# Side-chain changes in a minibinder for a Cohnella helix-turn-helix regulator

The target is a helix-turn-helix transcriptional regulator from Cohnella.

Target sequence: MRMLNSYFTSDNQKYEAPNVPINLLNPLFLSFAKHHKLTPRETQVMRILVVEGMRNDDMAAQMHISPKTLKNHLACMMKKTNTYSSRSLQAMFFNYVLRTLLPTA

Starting binder: DISPLEILRKLIEEDDDDVDEEVKKLFKRAVRKIEKKNPNSPKKEILLEFLIVEFANLKKNDDPDFPKFVKEILQKVKKKLSS

Folding the sequences together gives this model.
Amino acid sequence: MRMLNSYFTSDNQKYEAPNVPINLLNPLFLSFAKHHKLTPRETQVMRILVVEGMRNDDMAAQMHISPKTLKNHLACMMKKTNTYSSRSLQAMFFNYVLRTLLPTA
Amino acid sequence: DISPLEILRKLIEEDDDDVDEEVKKLFKRAVRKIEKKNPNSPKKEILLEFLIVEFANLKKNDDPDFPKFVKEILQKVKKKLSS
């Protein structure tokens, strides 16, 4: 299954930032969510935040929820992870990925 | 079929000065070390996908502290792959 790679190669003239399903990273999102007790919806927010780098208004539109509902999800995620911003949520996930994927030698 | 490696190389090459040259240099070093470590490792492809996401976010994310965070990540990648 090469869906991610084929999206990145869809057009040489329109080589855009990745806006694709990230199948290889999904297990990392799931294990991160289990560790921090994130709901499935909060995990979806985390995935979009990390993978697409989207502003909150655009994220709410993509998820077909109100900006208030998204703000509530982010607030709950911040409480569960003991963070205070979308940026620190991203930072926590990125450090988790490095710890998991790179050898600890 | 274009691999994650080729995608990342194109992203870096085609960047119109949105990303600082020091950061681009760190990405190029990380890619080179990843290529050397284990060319057939499944972790290599996941790590390259992760770096694609990081580079794309440098172009999209307007947090002024984000480039510093990415430099730290890339230094950690370099350190872990240098053993």

Every structure and outcome described here is a computed prediction, and none rests on a binding measurement.

## Step 1: L8Y, E54R and F69Y

In the starting binder, the first incumbent, Leu8 has no steady target contact. Glu54 on helix 3 lies against the target's Phe94, and Phe69 on helix 4 against its Arg87, Ala91 and Phe94. The changes are expected to reduce affinity. No reliable bound arrangement emerges, so none can be blamed individually.

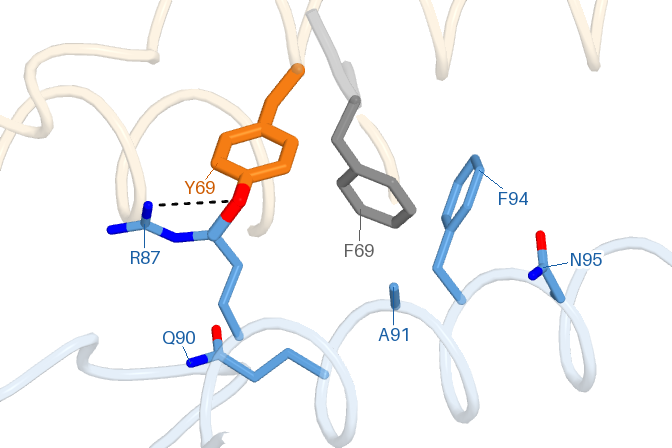
F69Y near target Arg87, Ala91 and Phe94, with the old side chain gray, the new one orange and target residues blue. Throughout, dashed lines are the polar contacts of just the one model drawn; a bond that most other predictions lack is treated as absent in the text.

## Step 2: N57R, D63W and F66L

The binder's Asn57 hydrogen-bonds to the backbone of target Val50. Its Asp63 forms a salt bridge with target Arg87, which Phe66 also touches. This combination is expected to reduce affinity greatly. The variant cannot be placed with confidence, leaving the cause unresolved.

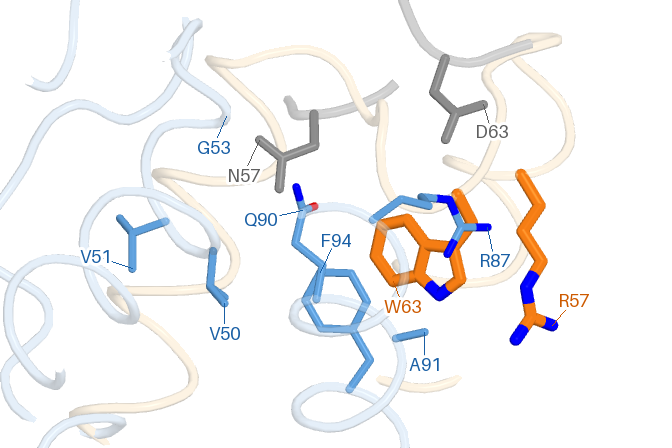
N57R and D63W, overlaid on the incumbent's pose, near target Val50, Arg87 and Gln90.

## Step 3: L11I, D63H and K80I

Binder Leu11 makes no lasting contact, Asp63 pairs with target Arg87, and Lys80 rests on target Leu102. The variant is expected to reduce affinity. Its position on the target is again uncertain, so contacts offer no explanation.

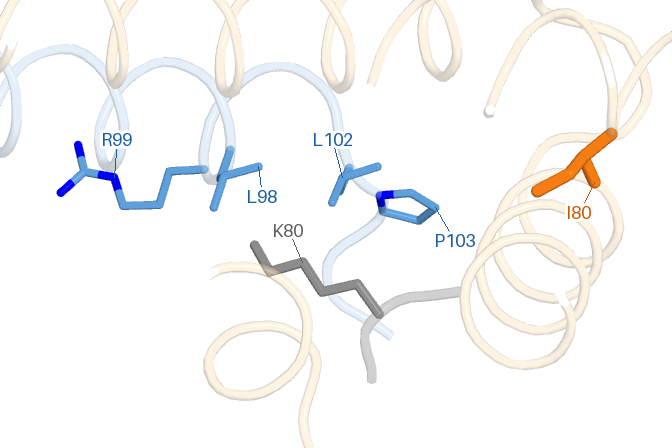
K80I, overlaid on the incumbent's pose, near target Leu98 and Leu102.

## Step 4: E54L

The binder's Glu54 holds a charged side chain against the ring of target Phe94. Leucine here is expected to enhance affinity greatly and gives a new incumbent. Leu54 touches the same ring, while binder Lys80 gains a hydrogen bond to the backbone of target Leu102. The likely benefit is that leucine covers a nonpolar surface without the cost of stripping water from a carboxylate.

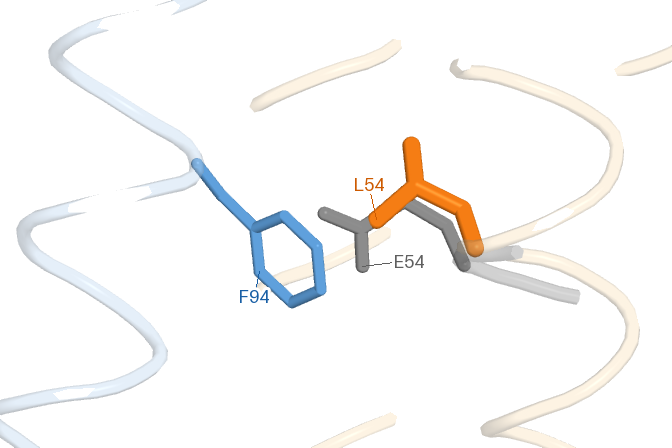
E54L beside target Phe94.

## Step 5: N57R

Binder Asn57 now hydrogen-bonds to the target's Gln90 as well as its Val50 backbone. On its own, arginine is expected to enhance affinity, and it is carried forward. It keeps both bonds, adds one to the backbone of target Leu49 and leans on Val51. Its reach and multiple donors probably suit the backbone carbonyls at this helix end. The loss in step 2 therefore likely arose from the accompanying changes or the earlier background.

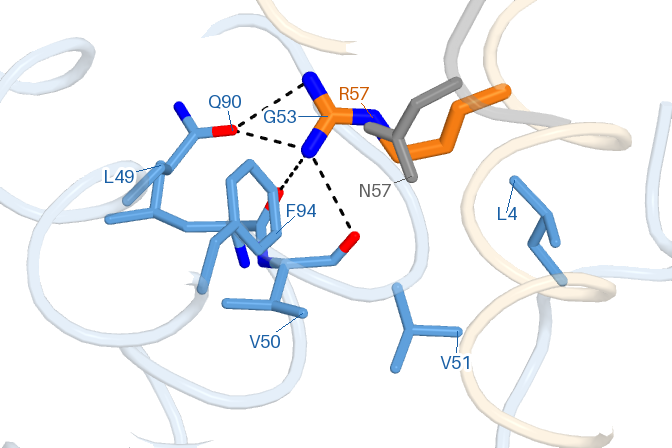
N57R among target Leu49, Val50, Val51 and Gln90.

## Step 6: L47Y, E49P and I52F

On binder helix 3, Leu47 touches target Leu101 and Ile52 touches target Val20. Glu49 lies along the target's Pro21 to Leu25, hydrogen-bonding to the backbone of Asn23, Leu24 and Leu25. A large reduction in affinity is expected, and no dependable pose is found. Proline cannot make those bonds and may bend the helix, though the two new rings could also crowd the interface.

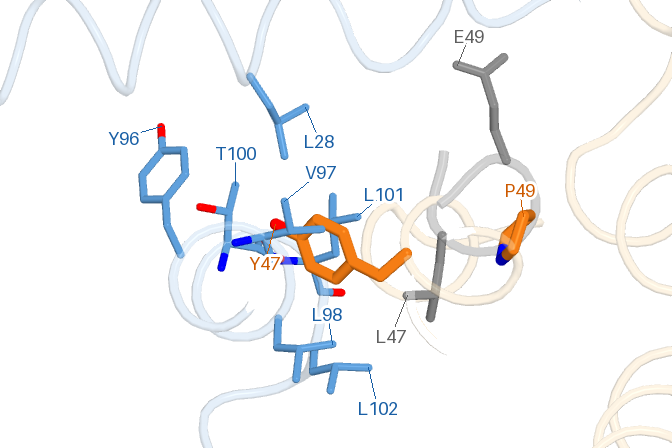
E49P and L47Y, overlaid on the incumbent's pose, near target Leu28, Val97 and Leu101.

## Step 7: F50L, A56R and V77M

The binder's Phe50 covers target Phe94, Val97 and Leu98, Ala56 has no steady partner, and Val77 meets target Leu102. Together the changes are expected to enhance affinity, and all three enter the incumbent. Leu50 sits against target Leu25 and Phe94, Met77 takes over contact with Leu98, and Arg56 grazes target Val20 and Ile22. The nonpolar side chains may fit better this way, but the credit cannot be divided.

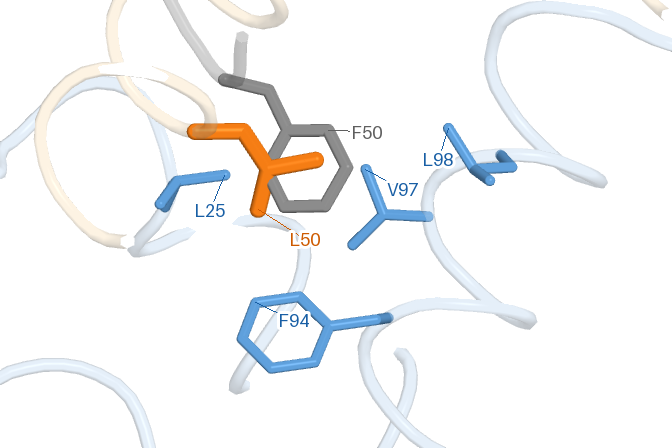
F50L among target Leu25, Phe94, Val97 and Leu98.

## Step 8: D63N and M77I

Binder Asp63 supplies the salt bridge to target Arg87, and Met77 covers target Leu98. Affinity is expected to stay about the same, so the incumbent stands. Ile77 still reaches Leu98, whereas Asn63 only brushes Arg87. Unless the effects cancel, the salt bridge seems to contribute little.

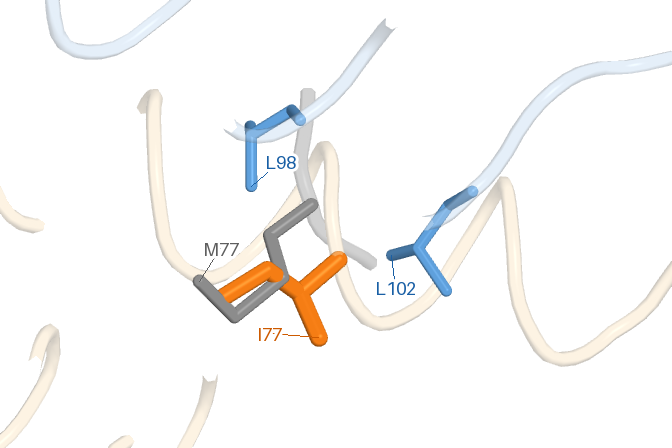
M77I near target Leu98 and Leu102.

## Step 9: K43E and L81F

Binder Lys43 lies against target Leu101 and hydrogen-bonds to its backbone, while Leu81 touches target Leu102. No appreciable shift in affinity is expected, and neither change is kept. Glu43 loses the bond, but it and Phe81 retain their leucine partners, which may be all this edge requires.

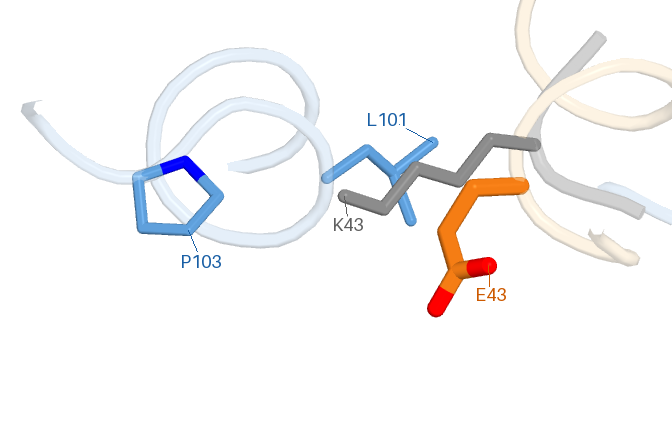
K43E near target Leu101 and Pro103.

## Step 10: I7G and K76T

The binder's Ile7 contacts target Val20, and its Lys76 hydrogen-bonds to target Asn95. The pair is expected to leave affinity much as it is and is set aside. Gly7 only skims target Pro18 and Val20, and Thr76 settles against Leu98. Either the lost contacts are minor or new packing offsets them.

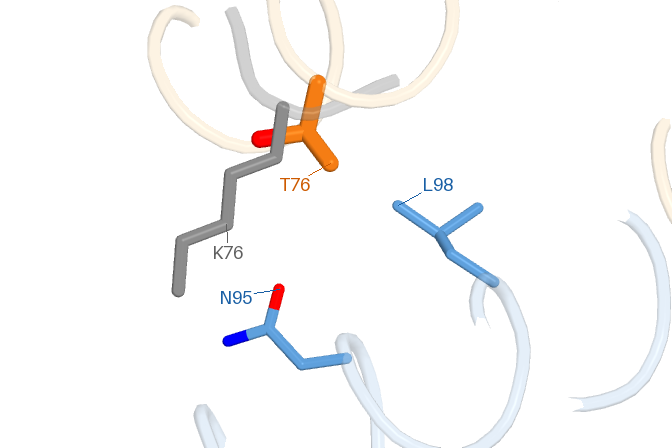
K76T near target Asn95 and Leu98.

## Step 11: R57H, K60I and D62T

Binder Arg57 bonds to the target's Gln90 and its Leu49 and Val50 backbone, and lies across Val51, Glu52 and Gly53. Lys60 and Asp62 merely graze target Tyr15 and Arg55, respectively. These changes are expected to reduce affinity. His57 retains only the Val50 bond, Ile60 brushes target Glu52 and Gly53, and Thr62 has no steady partner. Losing arginine's network is the likeliest cause, though it is not isolated.

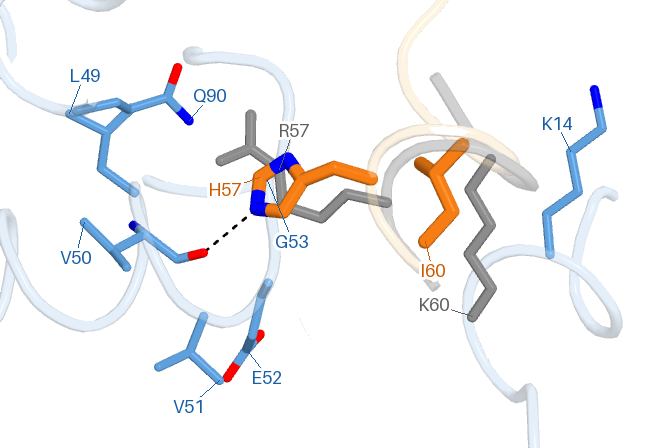
R57H and K60I near target Leu49, Val50, Glu52 and Gln90.

## Step 12: K76R

Binder Lys76 donates a hydrogen bond to target Asn95. With arginine, expected affinity is essentially unchanged, and lysine stays. Arg76 preserves the bond and also rests against Asn95, apparently doing much the same job.

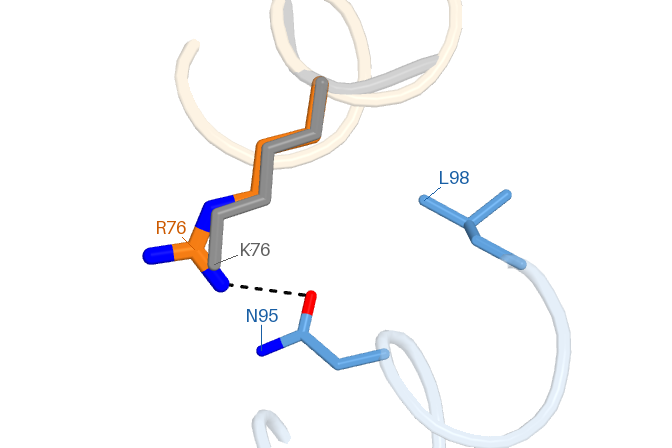
K76R near target Asn95 and Leu98.

## Step 13: I2L

Ile2, at the binder's N-terminus, has no steady target contact. The change is expected to be neutral for affinity and is not retained. Leu2 finds no partner either, as fits a conservative swap outside the interface.

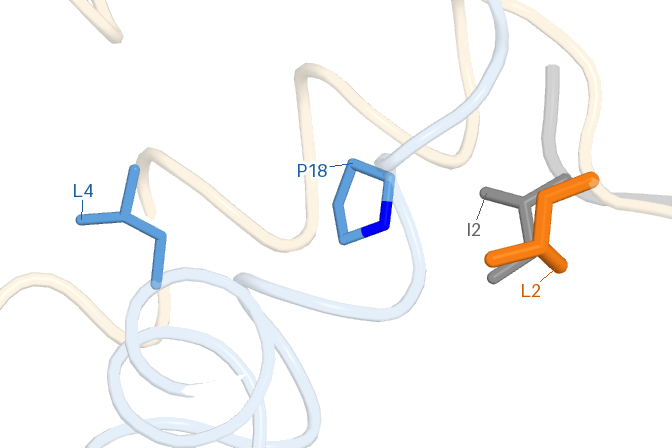
I2L with target Leu4 and Pro18.

## Step 14: E14I, R57Q and K76E

Binder Glu14 has no regular partner, Arg57 bonds to target Leu49, Val50 and Gln90, and Lys76 bonds to target Asn95. Here the changes are expected to reduce affinity. Ile14 stays unengaged, Glu76 shifts to target Leu98, and Gln57 keeps only the Val50 bond. The parallel with step 11 suggests that shorter side chains cannot replace Arg57, although the charge reversal at 76 may contribute.

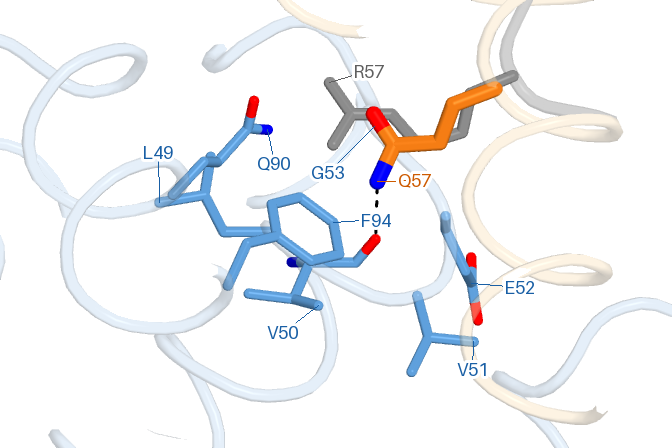
R57Q among target Leu49, Val50, Val51 and Gln90.

## Step 15: K43V

Binder Lys43 touches target Leu101 and bonds to its backbone. Valine is expected to make little difference to affinity, and the incumbent remains. Val43 keeps the nonpolar contact without the bond, suggesting, as in step 9, that the bond is dispensable.

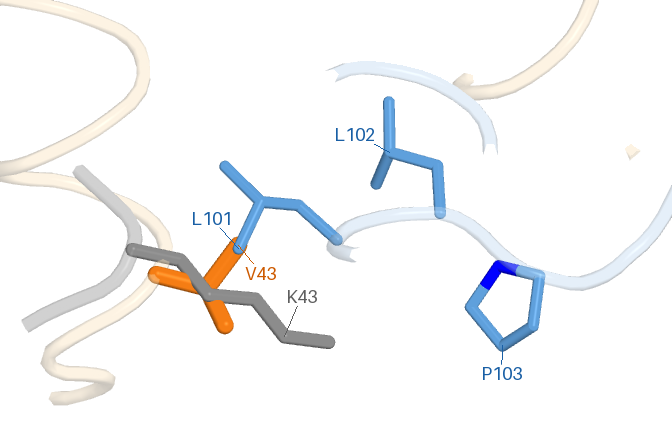
K43V near target Leu101 and Leu102.

## Step 16: E6Q, E49P and L50F

Binder Glu6 has no steady contact, Glu49 bonds to the target backbone from Asn23 to Leu25, and Leu50 meets target Leu25 and Phe94. The trio is expected to reduce affinity. Gln6 remains unengaged, Pro49 touches target Leu24 and Leu25 without hydrogen bonds, and Phe50 trades Leu25 for Val97. The lost backbone bonds are a plausible cause, but the return to phenylalanine may share the blame.

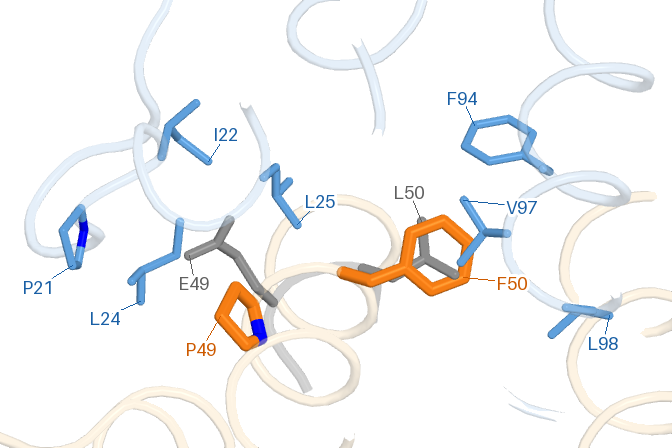
E49P and L50F near target Leu24, Leu25, Phe94 and Val97.

## Step 17: P39I and S83Q

Neither Pro39, in a binder loop, nor the C-terminal Ser83 has a steady target contact. The pair is expected to enhance affinity and is adopted. Ile39 just reaches target Leu102, and Gln83 grazes target Thr104. Elsewhere, binder Ile46 gains target Leu25 and Arg56 bonds to the target's Val20 backbone, while Lys43 loses its bond. The faint direct contacts hardly explain the gain, which may be indirect.

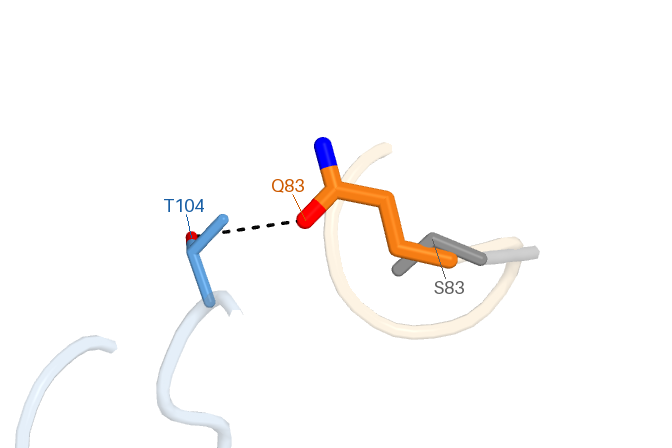
S83Q beside target Thr104.

## The final design

The best design combines P39I, F50L, E54L, A56R, N57R, V77M and S83Q. Its interface is confidently modelled, and it is expected to enhance affinity greatly over the start.

Final binder: DISPLEILRKLIEEDDDDVDEEVKKLFKRAVRKIEKKNINSPKKEILLELLIVLFRRLKKNDDPDFPKFVKEILQKMKKKLSQ

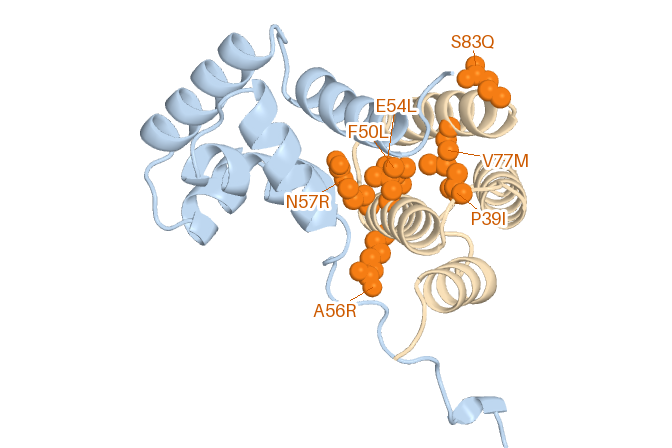
The final complex, with the target pale blue, the binder pale orange and changed side chains as orange spheres.

## What this target wants from a binder

The predictions favor nonpolar side chains on binder helices 3 and 4, covering the target's Leu25, Phe94, Leu98, Leu101 and Leu102. Leucine at binder position 54, against Phe94, has the clearest support. Leu50 and Met77, favored as part of a group, extend that surface alongside Ile46, Leu47, Phe69, Ile73 and Leu81.

They also favor polar side chains that engage the target's backbone. Binder Arg57 bonds to Leu49 and Val50 as well as the Gln90 side chain, and binder Glu49 bonds to Asn23 through Leu25. Binder positions 2, 43 and 76 appear more tolerant.

The choices to avoid are a charge at binder position 54, a shorter side chain at 57 and proline at 49, though proline was only tried alongside other changes.